Tuning a nanobody against a subtilisin inhibitor domain

The surface this nanobody covers is a patch of beta strands and neighboring loops on a subtilisin inhibitor domain-containing protein from Couchioplanes caeruleus. Methionine and leucine side chains lie along the strands, with a tyrosine, prolines and charged residues around them.

Target sequence: MGTGVLAATAAPAVAAPAAASSTLALMVHDQTGAEPRMALLTCQPAGGAHPQAAGACTAVATVNGHLGVLDLNPNGACTREYQPVTASALGYWEGRPVRYSETFSNRCEMLRQTGPIFDF

Starting nanobody: QVQLVETGGGLVQAGGSLRLSCAASGNTFSIFLMGWFRQAPGKQRELVAAIINGGITGYADSVKGRFTISRDNTKGSVYLQMNSLKPEDTAVYYCAALDEGYEGYGFSYWGRGTQVTVSS

A model of the two together, with the target as the first chain:
């Protein structure tokens, strides 16, 4: 039987191309901190230094990386205190560029809209 | 370990230009993001511009269209071309880098800063 030589081989580990990767540098900066907080988030698999990486990756996936359309808890209640906080992201979602920045009136509003993504 | 050294600051009249340079030395292989921050007297440090692996850039709204961040891949240097400078751009400018393996919050490395002063 033989002719089935196939060869086989080995296809090694051709790792998935970088175009499938998702890596976001996330930043939160408020009026009381001297320096912004940053976390690196990687997805597929979830990781980085983000303390809630799996939940954050799920939330980003819900909007396919378009962070400006997040409103994860539209009926949530927040105080009306004005202590502005800016959330920003720069990187790639599944190979597509992500550039995002939004200033919220306070941290409660940021967390209500963005969930775990900027909860660090 | 990585060291960042900024150069190129100075005095310039409003409307003028400066080019800042950030030289990175040491084990720079895993740096994901390099960026420029600035801090004016009495104000908090703010992000000015950032560039990530793959060349995607982000800018603060206050500098869009006037400042350009770029990278020389052969030297590992990052530059900030600042055009149409205004007195409000007066600040100490810092280079910062985020390492892919950094598990803390904030940036992994910071330079000492370079002063930019824009006169009326």
């Amino acid at each position: 039987m033989g002719t089935g030589v196939l060869a086989a081989t080995a296809a090694p580990a051709v790792a998935a191309p970088a175009a499938a990767s998702s890596t976001l540098a996330l930043m939160v900066h408020d009026q009381t901190g001297a320096e912004p907080r940053m976390a690196l988030l990687t997805c597929q698999p979830a990781g980085g230094a983000h303390p809630q990486a799996a939940g954050a990756c799920t939330a980003v996936a819900t909007v396919n990386g378009h962070l400006g359309v997040l409103d994860l808890n539209p009926n949530g209640a927040c105080t009306r205190e004005y202590q502005p906080v800016t959330a920003s992201a720069l990187g790639y979602w599944e190979g597509r560029p992500v550039r995002y920045s939004e200033t919220f009136s306070n941290r409660c509003e940021m967390l209500r809209q963005t969930g775990p993504i900027f909860d660090f | 370990q990585v060291q960042l050294v900024e150069t190129g600051g100075g005095l310039v009249q409003a409307g003028g230009s400066l080019r800042l340079s950030c030289a990175a030395s040491g084990n720079t292989f895993s740096i994901f993001l390099m960026g420029w921050f600035r801090q004016a007297p009495g104000k908090q440090r703010e992000l000015v511009a950032a560039i990530i692996n793959g060349g995607i850039t982000g800018y603060a709204d206050s500098v869009k269209g006037r400042f350009t961040i770029s990278r020389d891949n052969t030297k590992g240097s990052v530059y900030l071309q600042m055009n149409s400078l205004k007195p409000e751009d007066t600040a100490v400018y810092y280079c910062a880098a985020l390492d892919e393996g950094y598990e803390g919050y904030g940036f992994s490395y910071w330079g000492r800063g370079t002063q930019v002063t824009v006169s009326s």

All structures and binding changes described here are computational predictions, not experimental observations. Residues are numbered sequentially along each chain, not by an antibody scheme.

At the start, CDR1 lies against target T23, A25 and L40, CDR2 covers the region around target Y92, and CDR3 runs beside target M38. The framework reaches target residues between M27 and P36. Each variant is made from the best design so far, called the working design, and compared with it.

The first variant makes the substitution I52Q in CDR2, where the isoleucine rests against target L90, G91 and Y92. It ranks lower. The model cannot place it reliably, so its contacts are unknown, but a long, polar glutamine may be a poor match for this largely nonpolar patch.

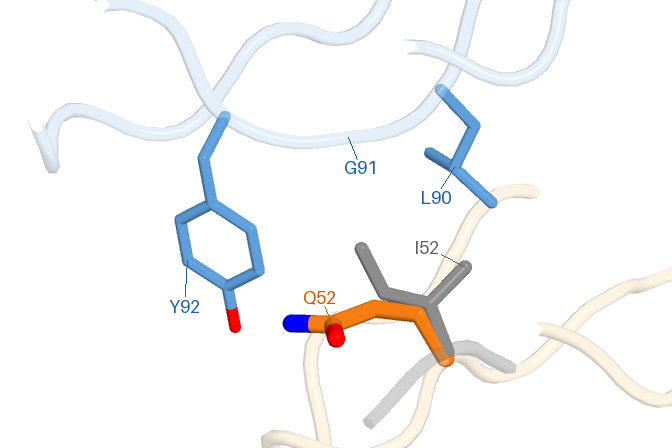
I52Q overlaid on the earlier pose near target L90, G91 and Y92, with the old side chain gray, the new one orange and target residues blue. Only one of the repeated predictions is pictured each time, with dashes for its possible hydrogen bonds; only those that persist from model to model count as bonds in the text.

G104A adds a methyl group to a CDR3 glycine that grazes target A49. The ranking is essentially unchanged, and glycine stays. The alanine only brushes target M38, A39 and A49, while contacts elsewhere come and go. There appears to be room for a methyl, but little for it to do.

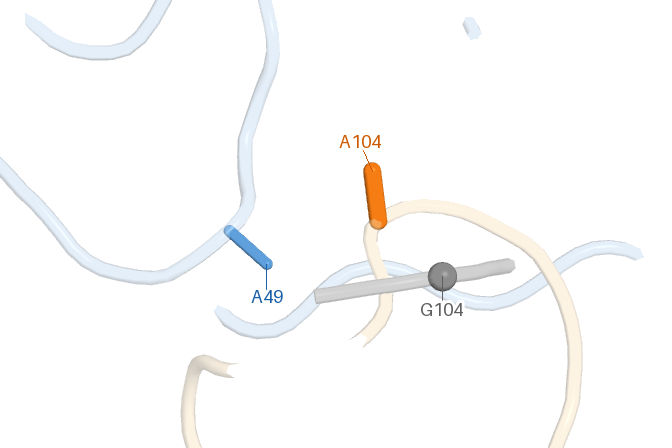
G104A beside target A49.

L98G/G104L changes the same glycine along with binder L98, which lightly contacts target A25, M38 and L40. The pair is computed to be unfavorable and yields no dependable pose. Removing one leucine may loosen CDR3, or adding the other may crowd it; the effects cannot be separated.

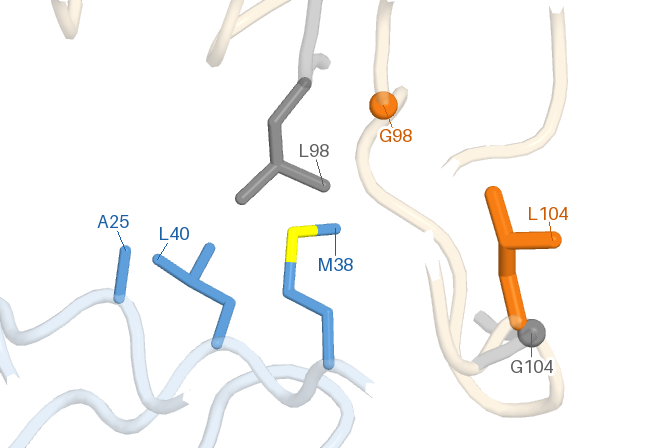
L98G/G104L with target A25, M38 and L40.

G106Y/F107H alters two CDR3 residues that meet target M38, the glycine through a backbone-to-backbone hydrogen bond and the phenylalanine through packing. This variant ranks lower, and its placement is uncertain. A bulky tyrosine could disturb the backbone pairing, and histidine offers methionine a more polar partner than phenylalanine does.

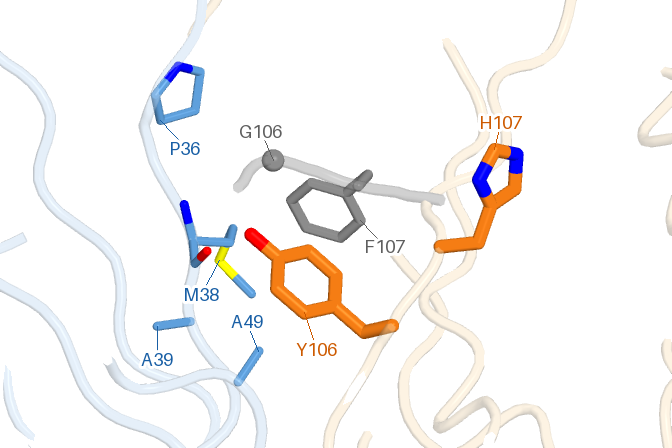
G106Y/F107H overlaid on the earlier pose, with target P36, M38, A39 and A49.

E103R reverses the charge of a CDR3 residue that just reaches target A49. It ranks higher and becomes the working design. The arginine itself only skims target G48 and A49, but binder Y105 gains contact with target R37, and binder W110 with target E35. The benefit may therefore be indirect, arising from loop position or electrostatics.

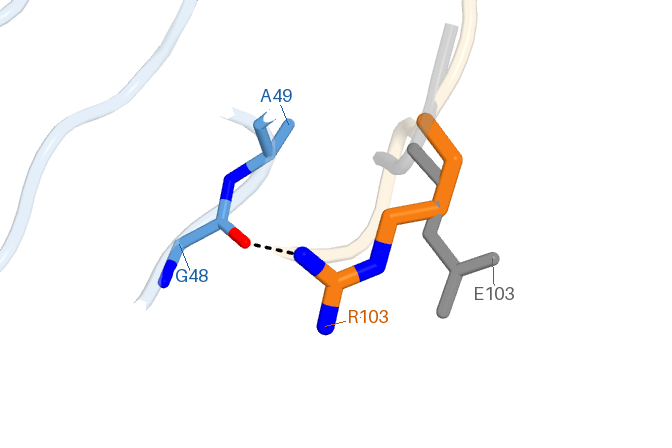
E103R near target G48 and A49.

I52N replaces the isoleucine lying against target L90, G91 and Y92 with a short amide. The change is computed to be unfavorable. Asparagine keeps only a glancing contact with those residues, and although binder L33 now meets target L90, the lost packing probably matters more.

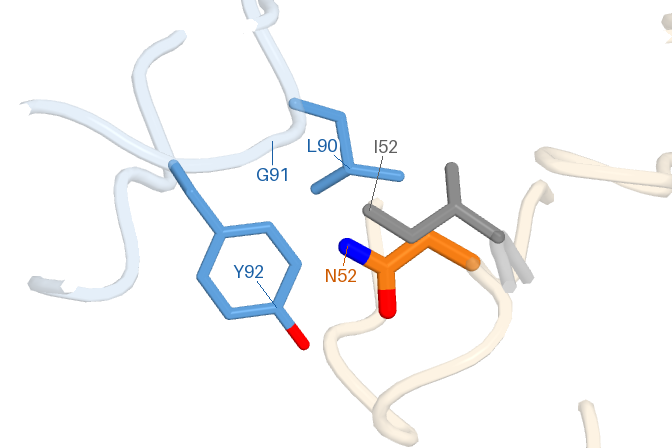
I52N with target L90, G91 and Y92.

T57R/Y105V spans two loops. Binder T57 hydrogen-bonds through its backbone to target R99, and binder Y105 currently leans on target R37 and F120. The variant ranks level with the working design and is not kept. Arginine preserves the backbone bond, valine retains target R37 but not F120, and binder L98 gains target L40. Gains and losses may cancel.

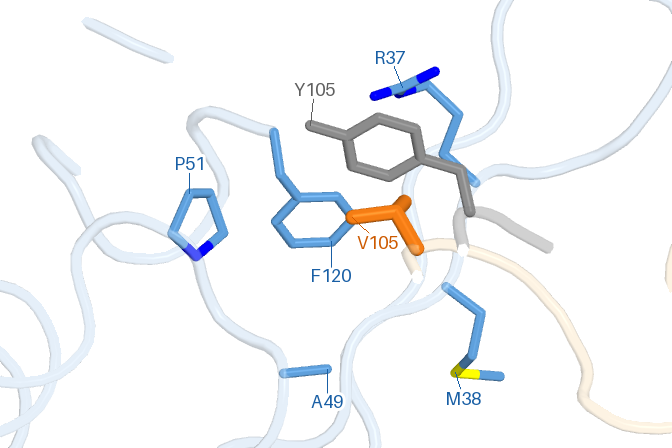
Y105V with target R37, M38, A49, P51 and F120.

I52L/G54D changes the isoleucine over target L90, G91 and Y92, plus a glycine at the edge of Y92. The pair ranks lower. Leucine keeps the same partners and aspartate adds packing and a hydrogen bond to Y92, so the local contacts do not explain the result. Farther away, binder Q44 loses a hydrogen bond to the target D30 backbone, and binder Y105 leaves target R37.

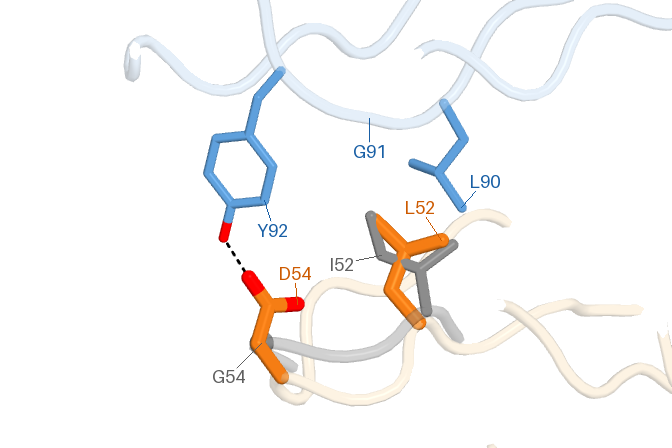
I52L/G54D with target L90, G91 and Y92.

I52T/I56V shortens two CDR2 isoleucines, the first contacting target L90, G91 and Y92, the second target L90, Y92, P97 and R99. The combination is computed to be favorable, and both substitutions join E103R in the working design. Threonine stays against L90 and Y92 and hydrogen-bonds to the tyrosine, while valine keeps its predecessor's partners. Target Y92 also gains a contact with binder F32 and a hydrogen bond with the binder G54 backbone. Smaller beta-branched side chains, which fork next to the backbone, may let the loop settle around the tyrosine, though neither substitution can be credited alone.

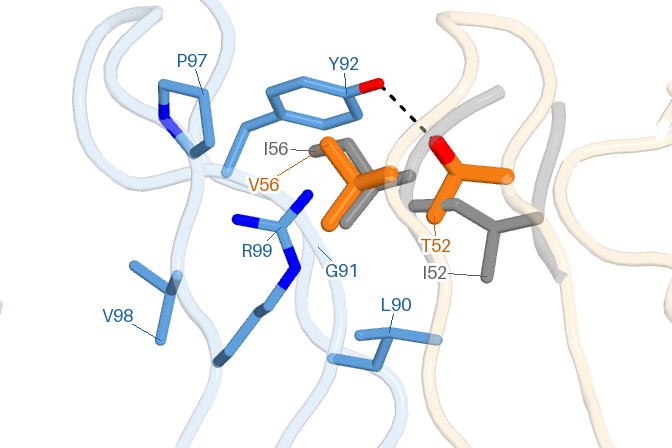
I52T/I56V with target L90, G91, Y92, P97, V98 and R99.

F32Y adds a hydroxyl to the CDR1 ring that now sits against target T23, L40 and Y92. It ranks far lower. The new ring keeps T23 and L40 but loses Y92, and binder T52 loses both its packing and its hydrogen bond there. The site seems unable to accept the hydroxyl without disrupting the neighboring loop's contacts.

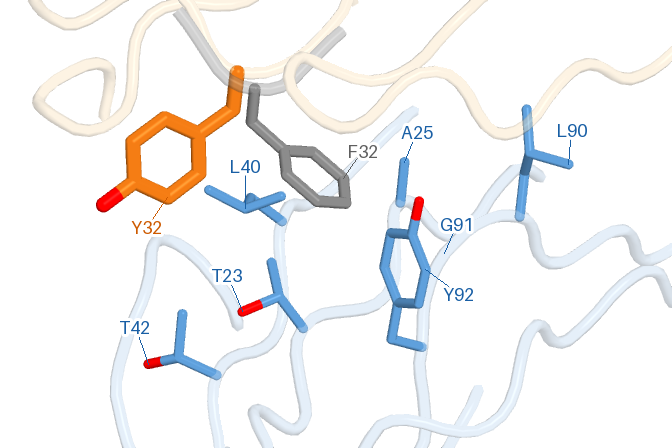
F32Y with target T23, A25, L40, T42, L90, G91 and Y92.

T52N replaces the threonine that contacts target L90 and hydrogen-bonds to target Y92. It is computed to be strongly unfavorable, with no trustworthy pose. Asparagine has now ranked below both isoleucine and threonine, suggesting that a beta-branched shape matters more here than the mere ability to form hydrogen bonds.

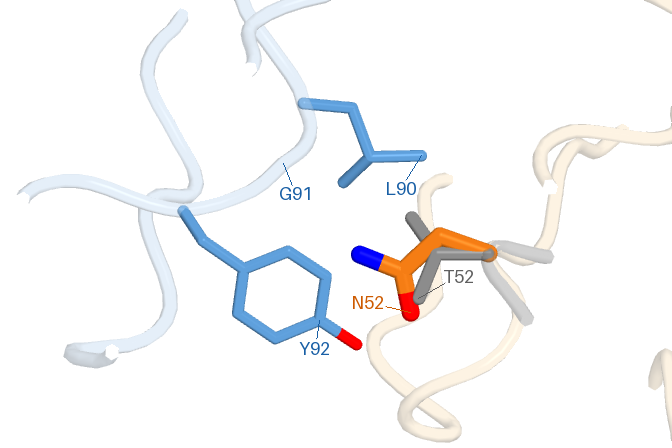
T52N overlaid on the earlier pose, with target L90, G91 and Y92.

V56F/D99N enlarges the valine touching target L90, Y92, P97 and R99 and neutralizes a CDR3 aspartate that grazes target L40. The variant ranks much lower. The nanobody shifts, phenylalanine trades target Y92 for V98, and binder G54 loses its bond to Y92. The asparagine still only grazes L40. Crowding by the ring is a plausible cause, but the lost charge could also contribute.

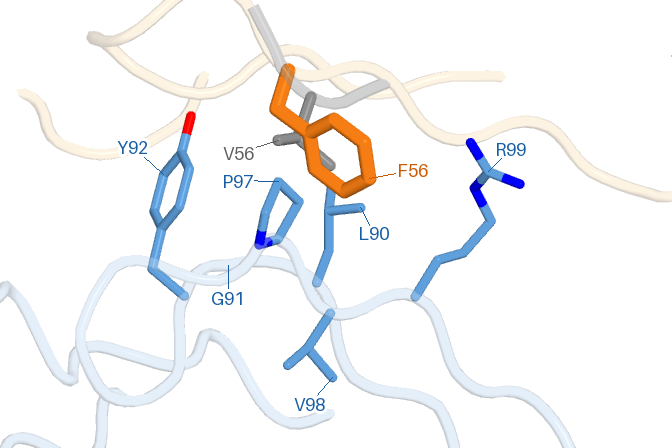
V56F with target L90, G91, Y92, P97, V98 and R99.

F32L puts a smaller, aliphatic side chain in place of the ring against target T23, L40 and Y92. This is computed to be unfavorable by a wide margin. Leucine finds no stable contact, the pose moves, binder T52 separates from target Y92, and binder V56 from target R99. Taken with F32Y, this suggests that the site needs a ring that is both flat and nonpolar.

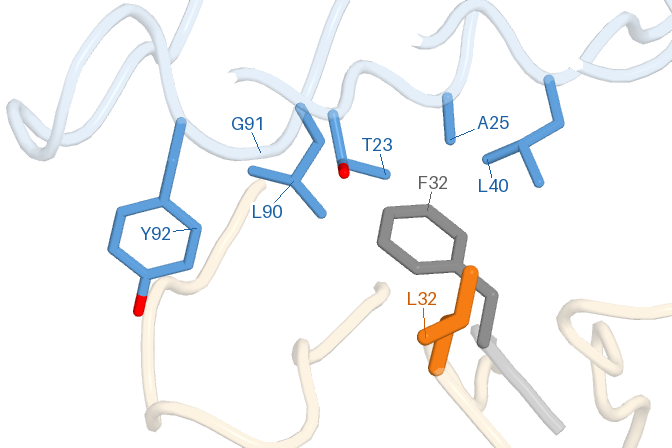
F32L with target T23, A25, L40, L90, G91 and Y92.

Y105I exchanges the CDR3 tyrosine, which at this stage lies against target R37 and A39. It ranks higher and is carried forward. Isoleucine keeps both partners and adds target F120, while binder F32 gains target A25 and G91, and binder L98 gains target M38. Isoleucine may fit more snugly than tyrosine while reaching farther than valine, although valine was tried only alongside T57R in an earlier design.

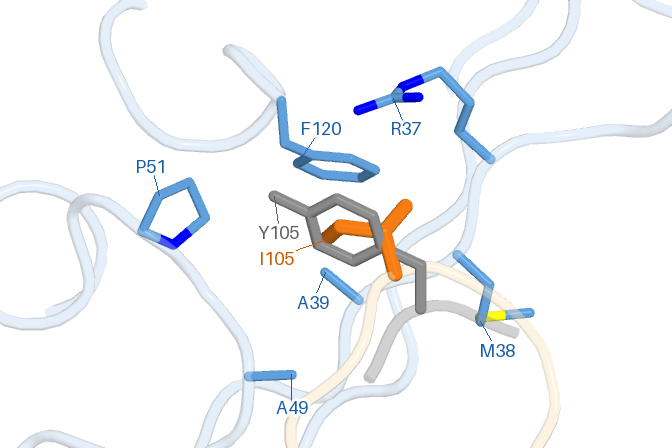
Y105I with target R37, M38, A39, A49, P51 and F120.

G54P changes the glycine whose backbone hydrogen-bonds to target Y92. The substitution is computed to be unfavorable. Proline touches the tyrosine, but the bond disappears, binder F32 loses target G91 and Y92, and the salt bridge from binder R45 to target E35 breaks. Proline's rigid ring and missing backbone NH are likely reasons.

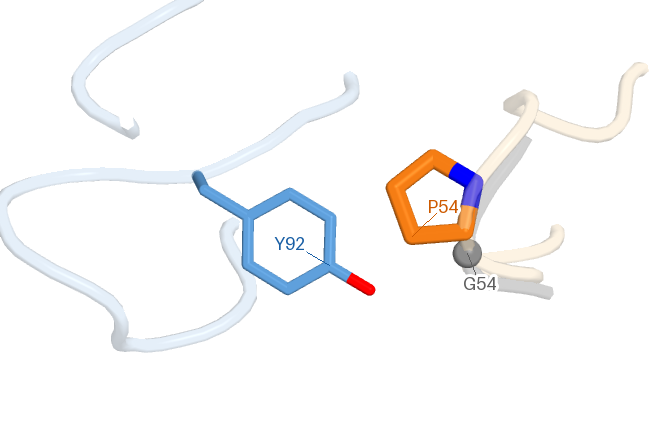
G54P beside target Y92.

G54N gives that same glycine, bonded to target Y92, an amide side chain. The effect is computed to be about neutral, so glycine remains. Asparagine preserves the backbone bond and also rests against the tyrosine. It probably suits the loop's shape, while its extra contact adds little.

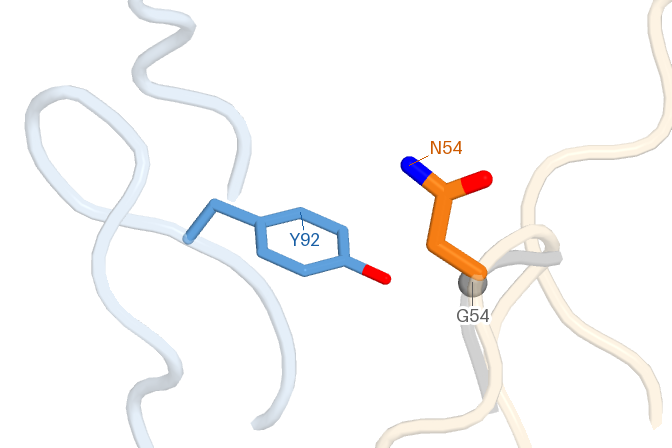
G54N beside target Y92.

The best design overall carries I52T/I56V/E103R/Y105I. It ranks far higher than the starting nanobody, and its interface is predicted with confidence.

Final nanobody: QVQLVETGGGLVQAGGSLRLSCAASGNTFSIFLMGWFRQAPGKQRELVAAITNGGVTGYADSVKGRFTISRDNTKGSVYLQMNSLKPEDTAVYYCAALDEGYRGIGFSYWGRGTQVTVSS

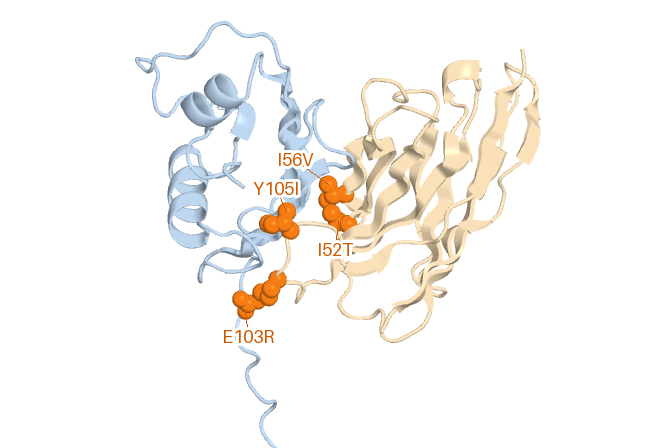
The whole final complex, with the target pale blue, the binder pale orange and side chains that differ from the start as orange spheres.

On this target, the predictions favor a close fit around Y92 and L90. The binder supplies it with phenylalanine at 32, compact beta-branched residues at 52 and 56 (best as the threonine and valine pair), and a backbone at 54 that can hydrogen-bond to the tyrosine, as glycine and asparagine allow. Along the target strand from R37 to L40, they favor isoleucine at binder position 105 and arginine nearby at 103, with L98, G106 and F107 retained. Framework residues F37, Q44, R45 and L47 complete the modelled interface, but their preferences are untested.

The predictions argue against tyrosine or leucine at binder position 32, amides at 52 and proline at 54. They also disfavor I52L/G54D and the pairs that put bulky residues at 56, 104 or 106, although no single substitution in those pairs can be blamed. Above all, they favor keeping CDR1 and CDR2 seated together on target Y92.